The surface our binder covers is mostly helical, with a patch of hydrophobic side chains, charged residues around its rim and a loop along one side. It belongs to a KIX domain-containing Mediator complex subunit 15 protein from flowering plants.

Here is the target: MDAGDDWRAQLQPAARGRIVNKIVLTLRKHLPVSVPEGLVELQRIAVRFEDKVYAAATSQSDYLRKISLKLLSMESYANTQQNPGPGHIRQE

And here is our starting design, an 83-residue minibinder: MSEKEEKLEEIKEIFVEVGLIVYEFLSEEGEEEVEEEEREERIREVAEEYAEEFEEEREGFSLEEVGRILAKFLKKVSRLAAQ

Modelled complex:
């Protein structure tokens, strides 16, 4: 009986938790969320995203790649949004 | 445009940026430029709905109140991304 080639058996729950925490920290860096209700939503978003990748990924390296690329894409997007140079104020 | 309207527009733009990040974060794959423009319009429409909550807060915008409305907005956007 084939026990299944499940890469998920090698991924410890603590590792998933660390990845979720990293996602939350990345979201908090770019989102102005300070109240408990907002932080709960950020955590739910992070958990949901990680869960979708965990379910869809074909291997541990695919899982890590998808999460890493999304986090890098978000950092790059946020840097582009913040890149206009805050030292110059346009008058109306 | 009044000073209050300028602040509301700034908050709305923050909500749009936040919503786009969250929506894209939760979306499956879709790298079409048309889909990106439609996504922004959808998120902006939701942000305008929540801008009305700011106008109902006649006492002004405390950081706590902005944070609570943002949390409601995030919840709505998450549901849109989920369908």

Every structure and outcome we discuss is a computer's prediction of the interface, and none is a laboratory measurement. The binder meets the target with its first and third helices. At each step we edit the current lead, initially the starting design, and compare the variant with it.

We begin in the binder's third helix, with alanine 71 to leucine. The edit is predicted to weaken binding. Ala71 rests against the target's Glu37, whereas the leucine variant has no reliable placement on the target. Perhaps there is room only for a small side chain, though we have no new contacts to check. We keep alanine.

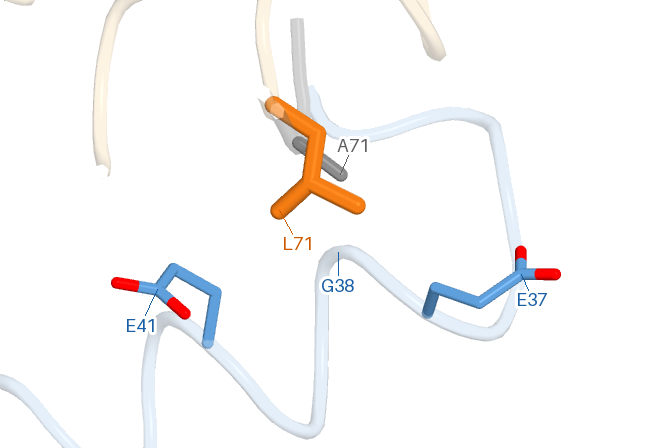
Alanine 71 to leucine near the target's Glu37, Gly38 and Glu41, with the old side chain gray, the new one orange and target residues blue. Here and below, any dashes link polar atoms that lie close in one sampled model; the description keeps to bonds found in a majority of the models.

Next comes leucine 74 to aspartate, and predicted engagement of the target wanes. The binder's Leu74 lies against the target's Glu41; with aspartate, the complex again cannot be placed with confidence. Putting a negative charge beside another, and giving up a hydrophobic side chain, could both be costly. Leucine stays.

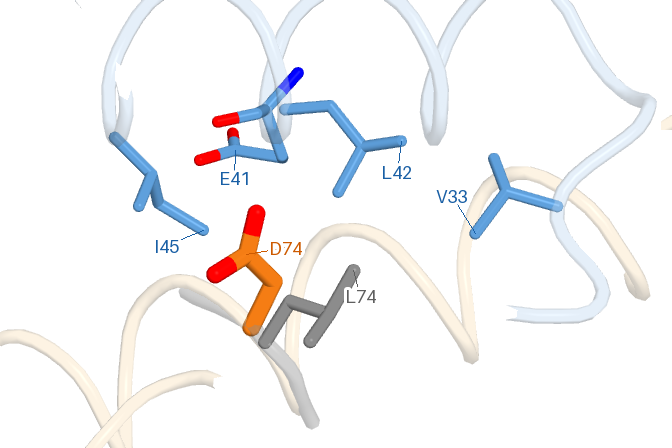
Leucine 74 to aspartate, laid onto the earlier design's pose, with the target's Val33, Glu41, Leu42 and Ile45.

Now arginine 68 to alanine, which in prediction looks like neither a better nor a worse binder. The arginine forms a salt bridge with the target's Glu37, while alanine only grazes the target's Val35. The bridge seems dispensable, perhaps because water competes well for charges at an interface's edge. The current lead stands.

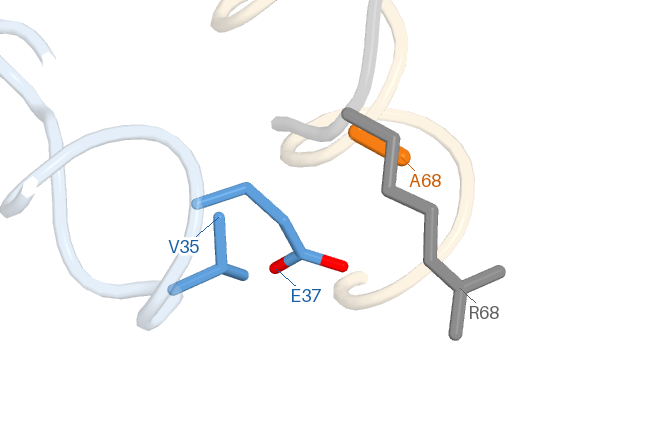
Arginine 68 to alanine, beside the target's Val35 and Glu37.

We move to the first helix. With glutamate 17 to alanine, the binder likely ranks far above the current lead. Glutamate lies against the target's Gln81, which alanine hardly reaches. Elsewhere, the binder's Glu10 gains a hydrogen bond to the target's His88, and its Ile21 meets the target's Ala78. Removing a long, charged side chain may let the helix settle more comfortably. We carry Ala17 forward.

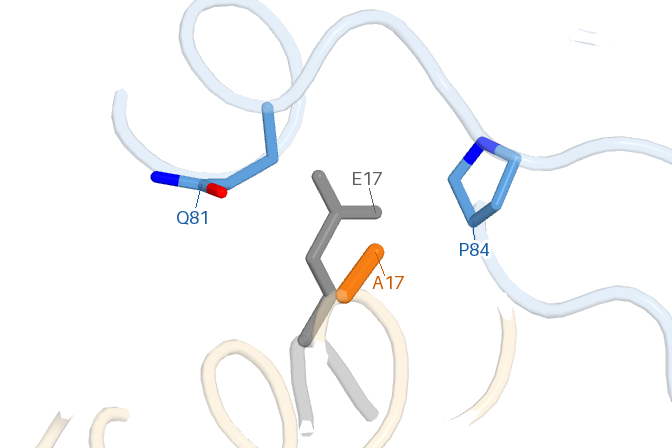
Glutamate 17 to alanine, beside the target's Gln81 and Pro84.

One turn along, isoleucine 21 to phenylalanine is predicted to improve binding. The ring keeps isoleucine's contacts with the target's Leu31, Met74 and Tyr77, and trades Ala78 for His30. The binder's Glu24 also reaches Met74, while a few contacts go, including that new hydrogen bond from Glu10. A broad aromatic face plausibly covers this hydrophobic patch better. Phe21 joins the current lead.

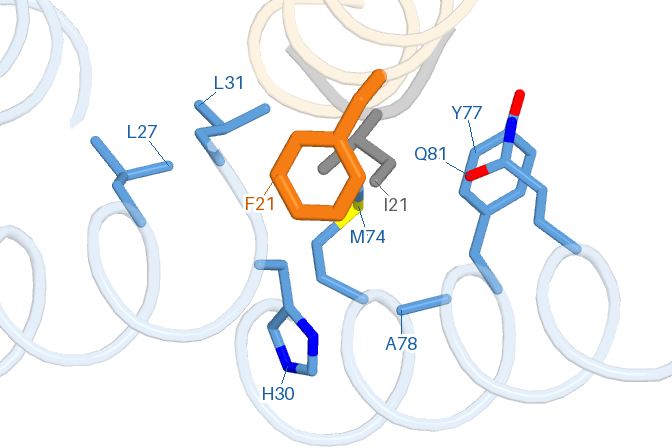
Isoleucine 21 to phenylalanine, among the target's Leu27, His30, Leu31, Met74, Tyr77, Ala78 and Gln81.

With phenylalanine 25 to leucine, modelled engagement falls sharply. The ring touches the target's Ile23, Leu27, Ile45, Phe49, Lys70 and Met74, and there is a backbone hydrogen bond to Lys70. Leucine retains only the packing with Phe49, Lys70 and Met74, and the binder's Phe21 slips off the target's Leu31. Leucine is hydrophobic too, but apparently too small to fill this pocket. We keep phenylalanine.

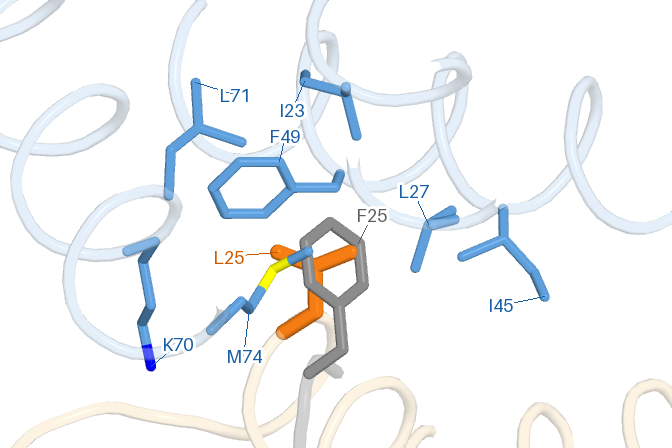
Phenylalanine 25 to leucine, among the target's Ile23, Leu27, Ile45, Phe49, Lys70, Leu71 and Met74.

Next door, the glutamate 24 to glutamine variant looks about equal to the current lead in predicted binding. Both residues make a backbone hydrogen bond with the target's Lys70 and lie against its Met74 and Tyr77. These contacts apparently do not need a charge. Glutamate remains.

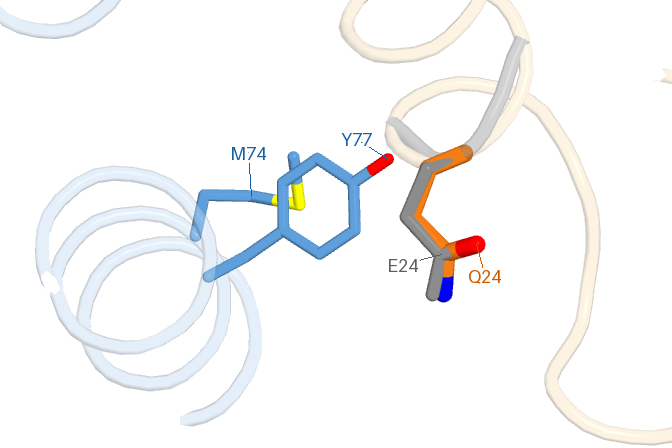
Glutamate 24 to glutamine, beside the target's Met74 and Tyr77.

With phenylalanine 21 to tyrosine, the binder likely ranks alongside the current lead. Tyrosine keeps the ring's contacts and adds the target's Leu27 and Ala78, while the binder's Phe25 regains the target's Leu71. The shared aromatic ring seems to be what matters, with the hydroxyl merely tolerated. We stay with phenylalanine.

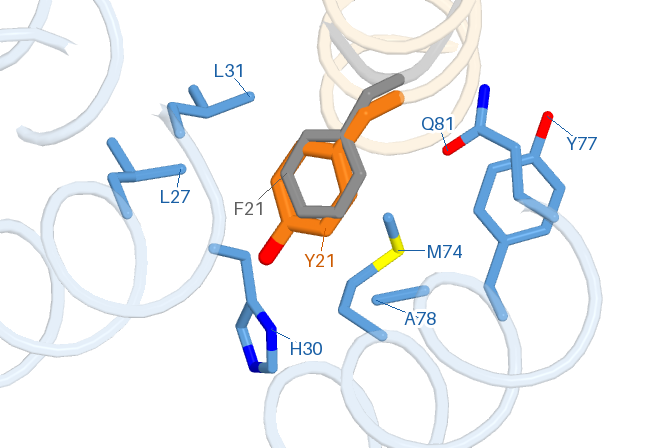
Phenylalanine 21 to tyrosine, among the target's Leu27, His30, Leu31, Met74, Tyr77, Ala78 and Gln81.

Back in the third helix, leucine 70 to phenylalanine makes predicted binding much worse. Either side chain touches Pro32 in the target's loop, so the losses lie elsewhere. The binder's Phe21 leaves the target's His30, Glu24 leaves Tyr77, and Phe25 loses its backbone hydrogen bond to Lys70. The bulkier ring may be nudging the first helix out of place. We retain leucine.

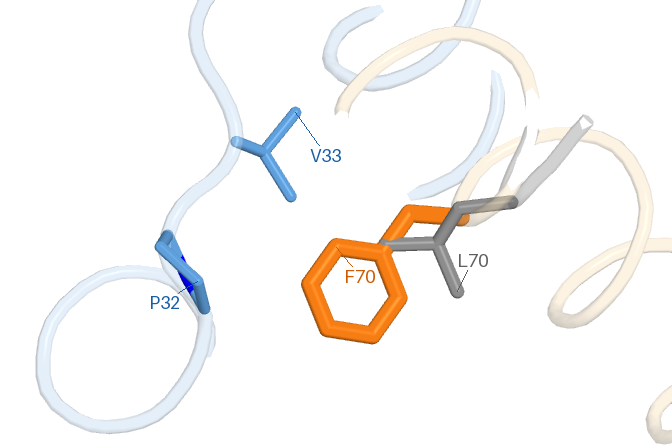
Leucine 70 to phenylalanine, beside the target's Pro32 and Val33.

With glutamate 10 to isoleucine, computed engagement holds about steady. Neither side chain has a lasting contact with the target, so the added hydrophobic surface seems to find no partner. The salt bridge from the binder's Arg68 disappears, at no evident cost. We leave this edit behind.

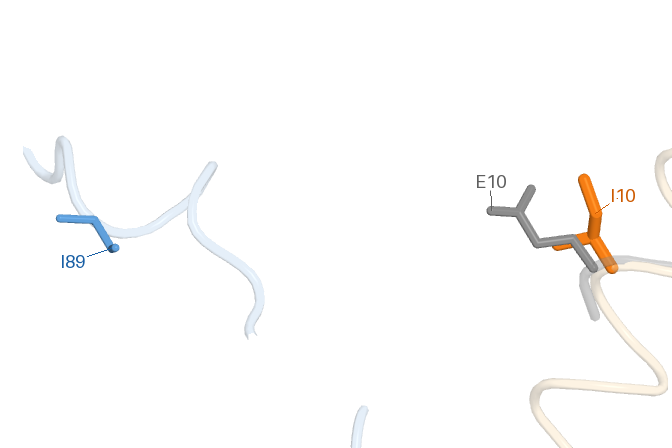
Glutamate 10 to isoleucine, with the target's Ile89.

The leucine 26 to methionine variant looks no stronger or weaker in prediction. Leucine touches the target's Ile45; methionine keeps that contact and extends to Arg48, while the binder's Arg68 again loses its bridge. Either hydrophobic side chain seems adequate here, and the current lead is unchanged.

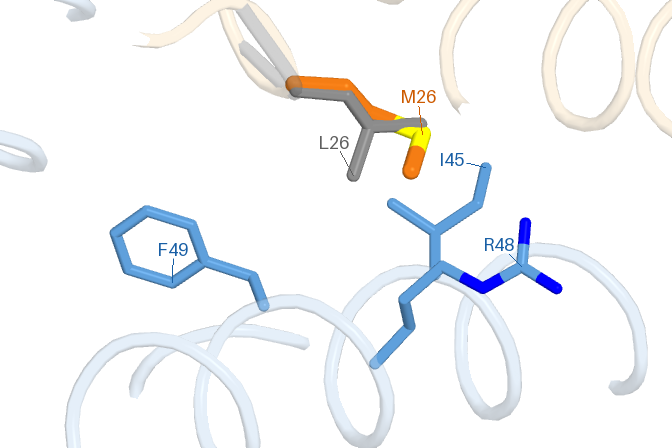
Leucine 26 to methionine, beside the target's Ile45, Arg48 and Phe49.

With glutamate 64 to tyrosine, in the third helix, we expect the binder to rank level with the current lead. Glutamate only brushes Val35 in the target's loop, whereas tyrosine settles against it. This contact may be too peripheral to matter much. We keep glutamate.

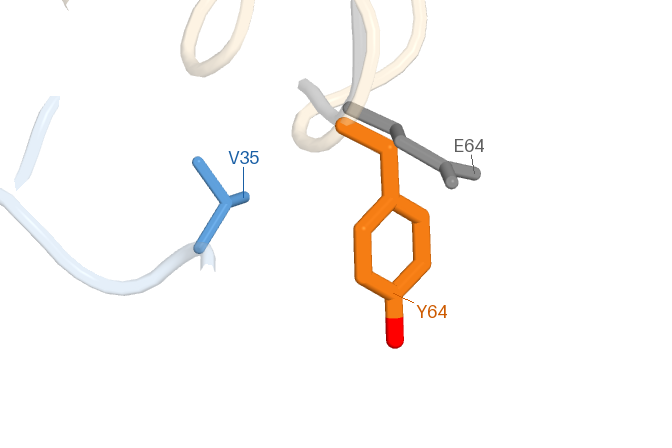
Glutamate 64 to tyrosine, beside the target's Val35.

Further along that helix, serine 78 to leucine makes no real difference to predicted binding. Serine touches the target's Ile45 and has a backbone hydrogen bond with Arg48. Leucine lacks that bond but lies against the target's Arg44, Ile45 and Arg48, and the binder's Leu26 reaches the target's Phe49. Gains and losses may simply cancel. Serine stays.

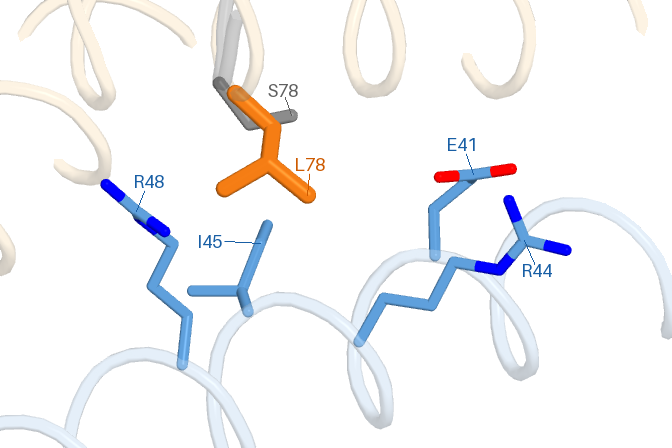
Serine 78 to leucine, among the target's Glu41, Arg44, Ile45 and Arg48.

Now alanine 71 to tyrosine, and predicted engagement drops steeply. Where alanine touches only the target's Glu37, tyrosine also reaches Gly38 and Glu41. The binder's Leu74 and Ser78 gain contacts too, but its Val22 loses the target's Ile45. Taken with the leucine result, this suggests that the helices approach too closely here to accept bulk, whatever contacts it brings. We keep alanine.

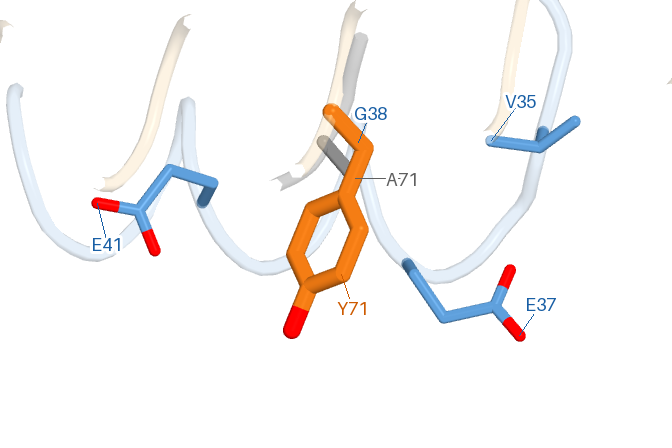
Alanine 71 to tyrosine, among the target's Val35, Glu37, Gly38 and Glu41.

The leucine 26 to tyrosine variant looks comparable to the current lead in modelled binding. Beyond leucine's contact with the target's Ile45, the ring reaches Arg48 and Phe49. As with methionine, extra reach seems to buy nothing, so leucine remains.

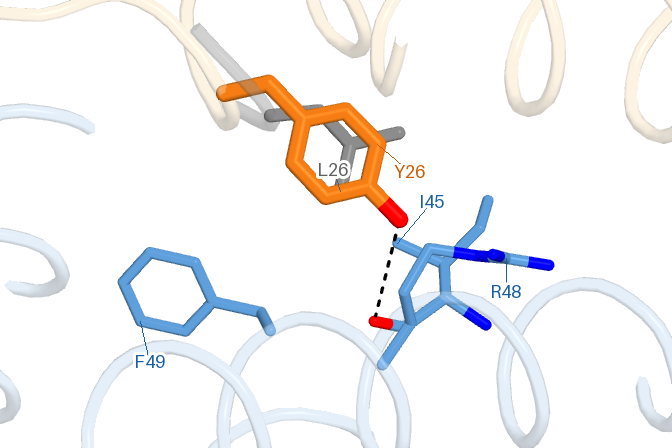
Leucine 26 to tyrosine, beside the target's Ile45, Arg48 and Phe49.

With valine 18 to serine, in the first helix, the binder likely ranks above the current lead. Valine presses against the target's Leu31 and Pro32, which serine only skims. The binder's Val22 now reaches Leu31, while its Leu74 loses the target's Glu41. A smaller residue may relieve crowding against the loop, although the contacts alone do not settle the reason. We carry Ser18 forward.

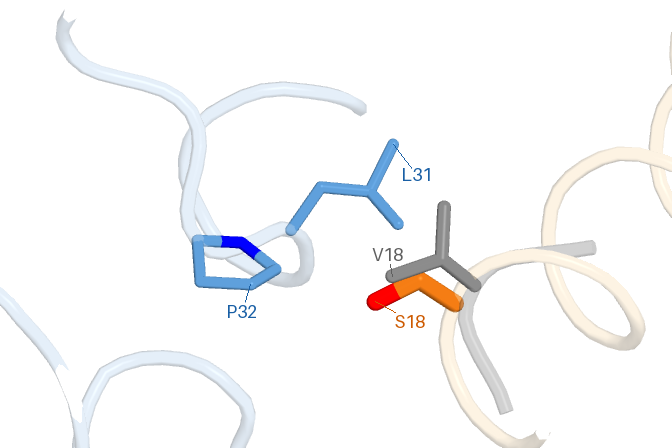
Valine 18 to serine, beside the target's Leu31 and Pro32.

Near the end of the third helix, arginine 79 to aspartate leaves predicted binding about the same. Neither residue makes sustained contact with the target, which probably explains why reversing the charge matters so little. The binder's Arg68 bridge drops out once more. We keep arginine.

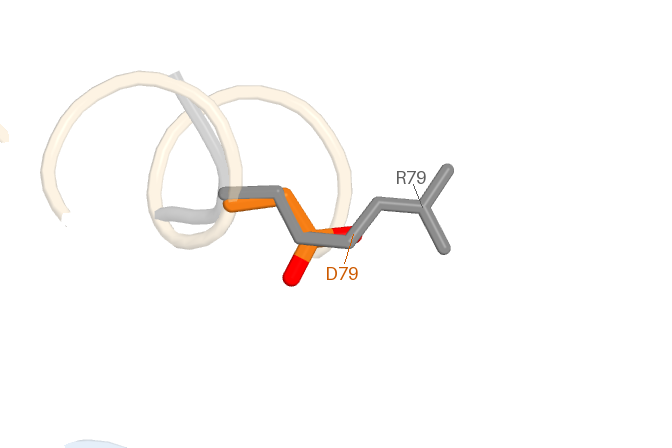
Arginine 79 to aspartate, with no target residue close enough to be drawn.

Our best design therefore carries glutamate 17 to alanine, isoleucine 21 to phenylalanine and valine 18 to serine. It is predicted to bind far better than the starting design, with a confidently modelled interface.

Here is its sequence: MSEKEEKLEEIKEIFVASGLFVYEFLSEEGEEEVEEEEREERIREVAEEYAEEFEEEREGFSLEEVGRILAKFLKKVSRLAAQ

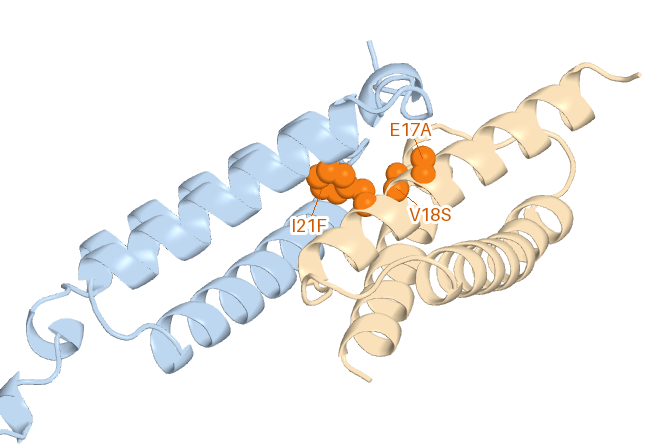
The whole final complex, with the target pale blue, the binder pale orange and the side chains that differ from the start as orange spheres.

So what does this target want? The predictions favor two aromatic anchors on the binder's first helix. Phe25 fills the pocket around the target's Ile23, Leu27, Ile45, Phe49 and Met74, and phenylalanine or tyrosine at binder position 21 covers the target's His30, Leu31, Met74 and Tyr77. The binder's Val22 adds hydrophobic contact, and backbone hydrogen bonds hold this stretch to the target's Lys70. Nearby, the predictions favor small, uncharged residues: alanine at 17 and serine at 18.

On the third helix, they favor leucine at 70 and 74 and alanine at 71. They argue against a ring at 70, bulk at 71, a negative charge at 74 and shrinking the anchor at 25. Binder positions 10, 24, 26, 64, 68, 78 and 79 tolerate the edits tried without any predicted gain. For this surface, the predictions reward a well-filled hydrophobic center with uncrowded neighbors more than extra contacts at the rim.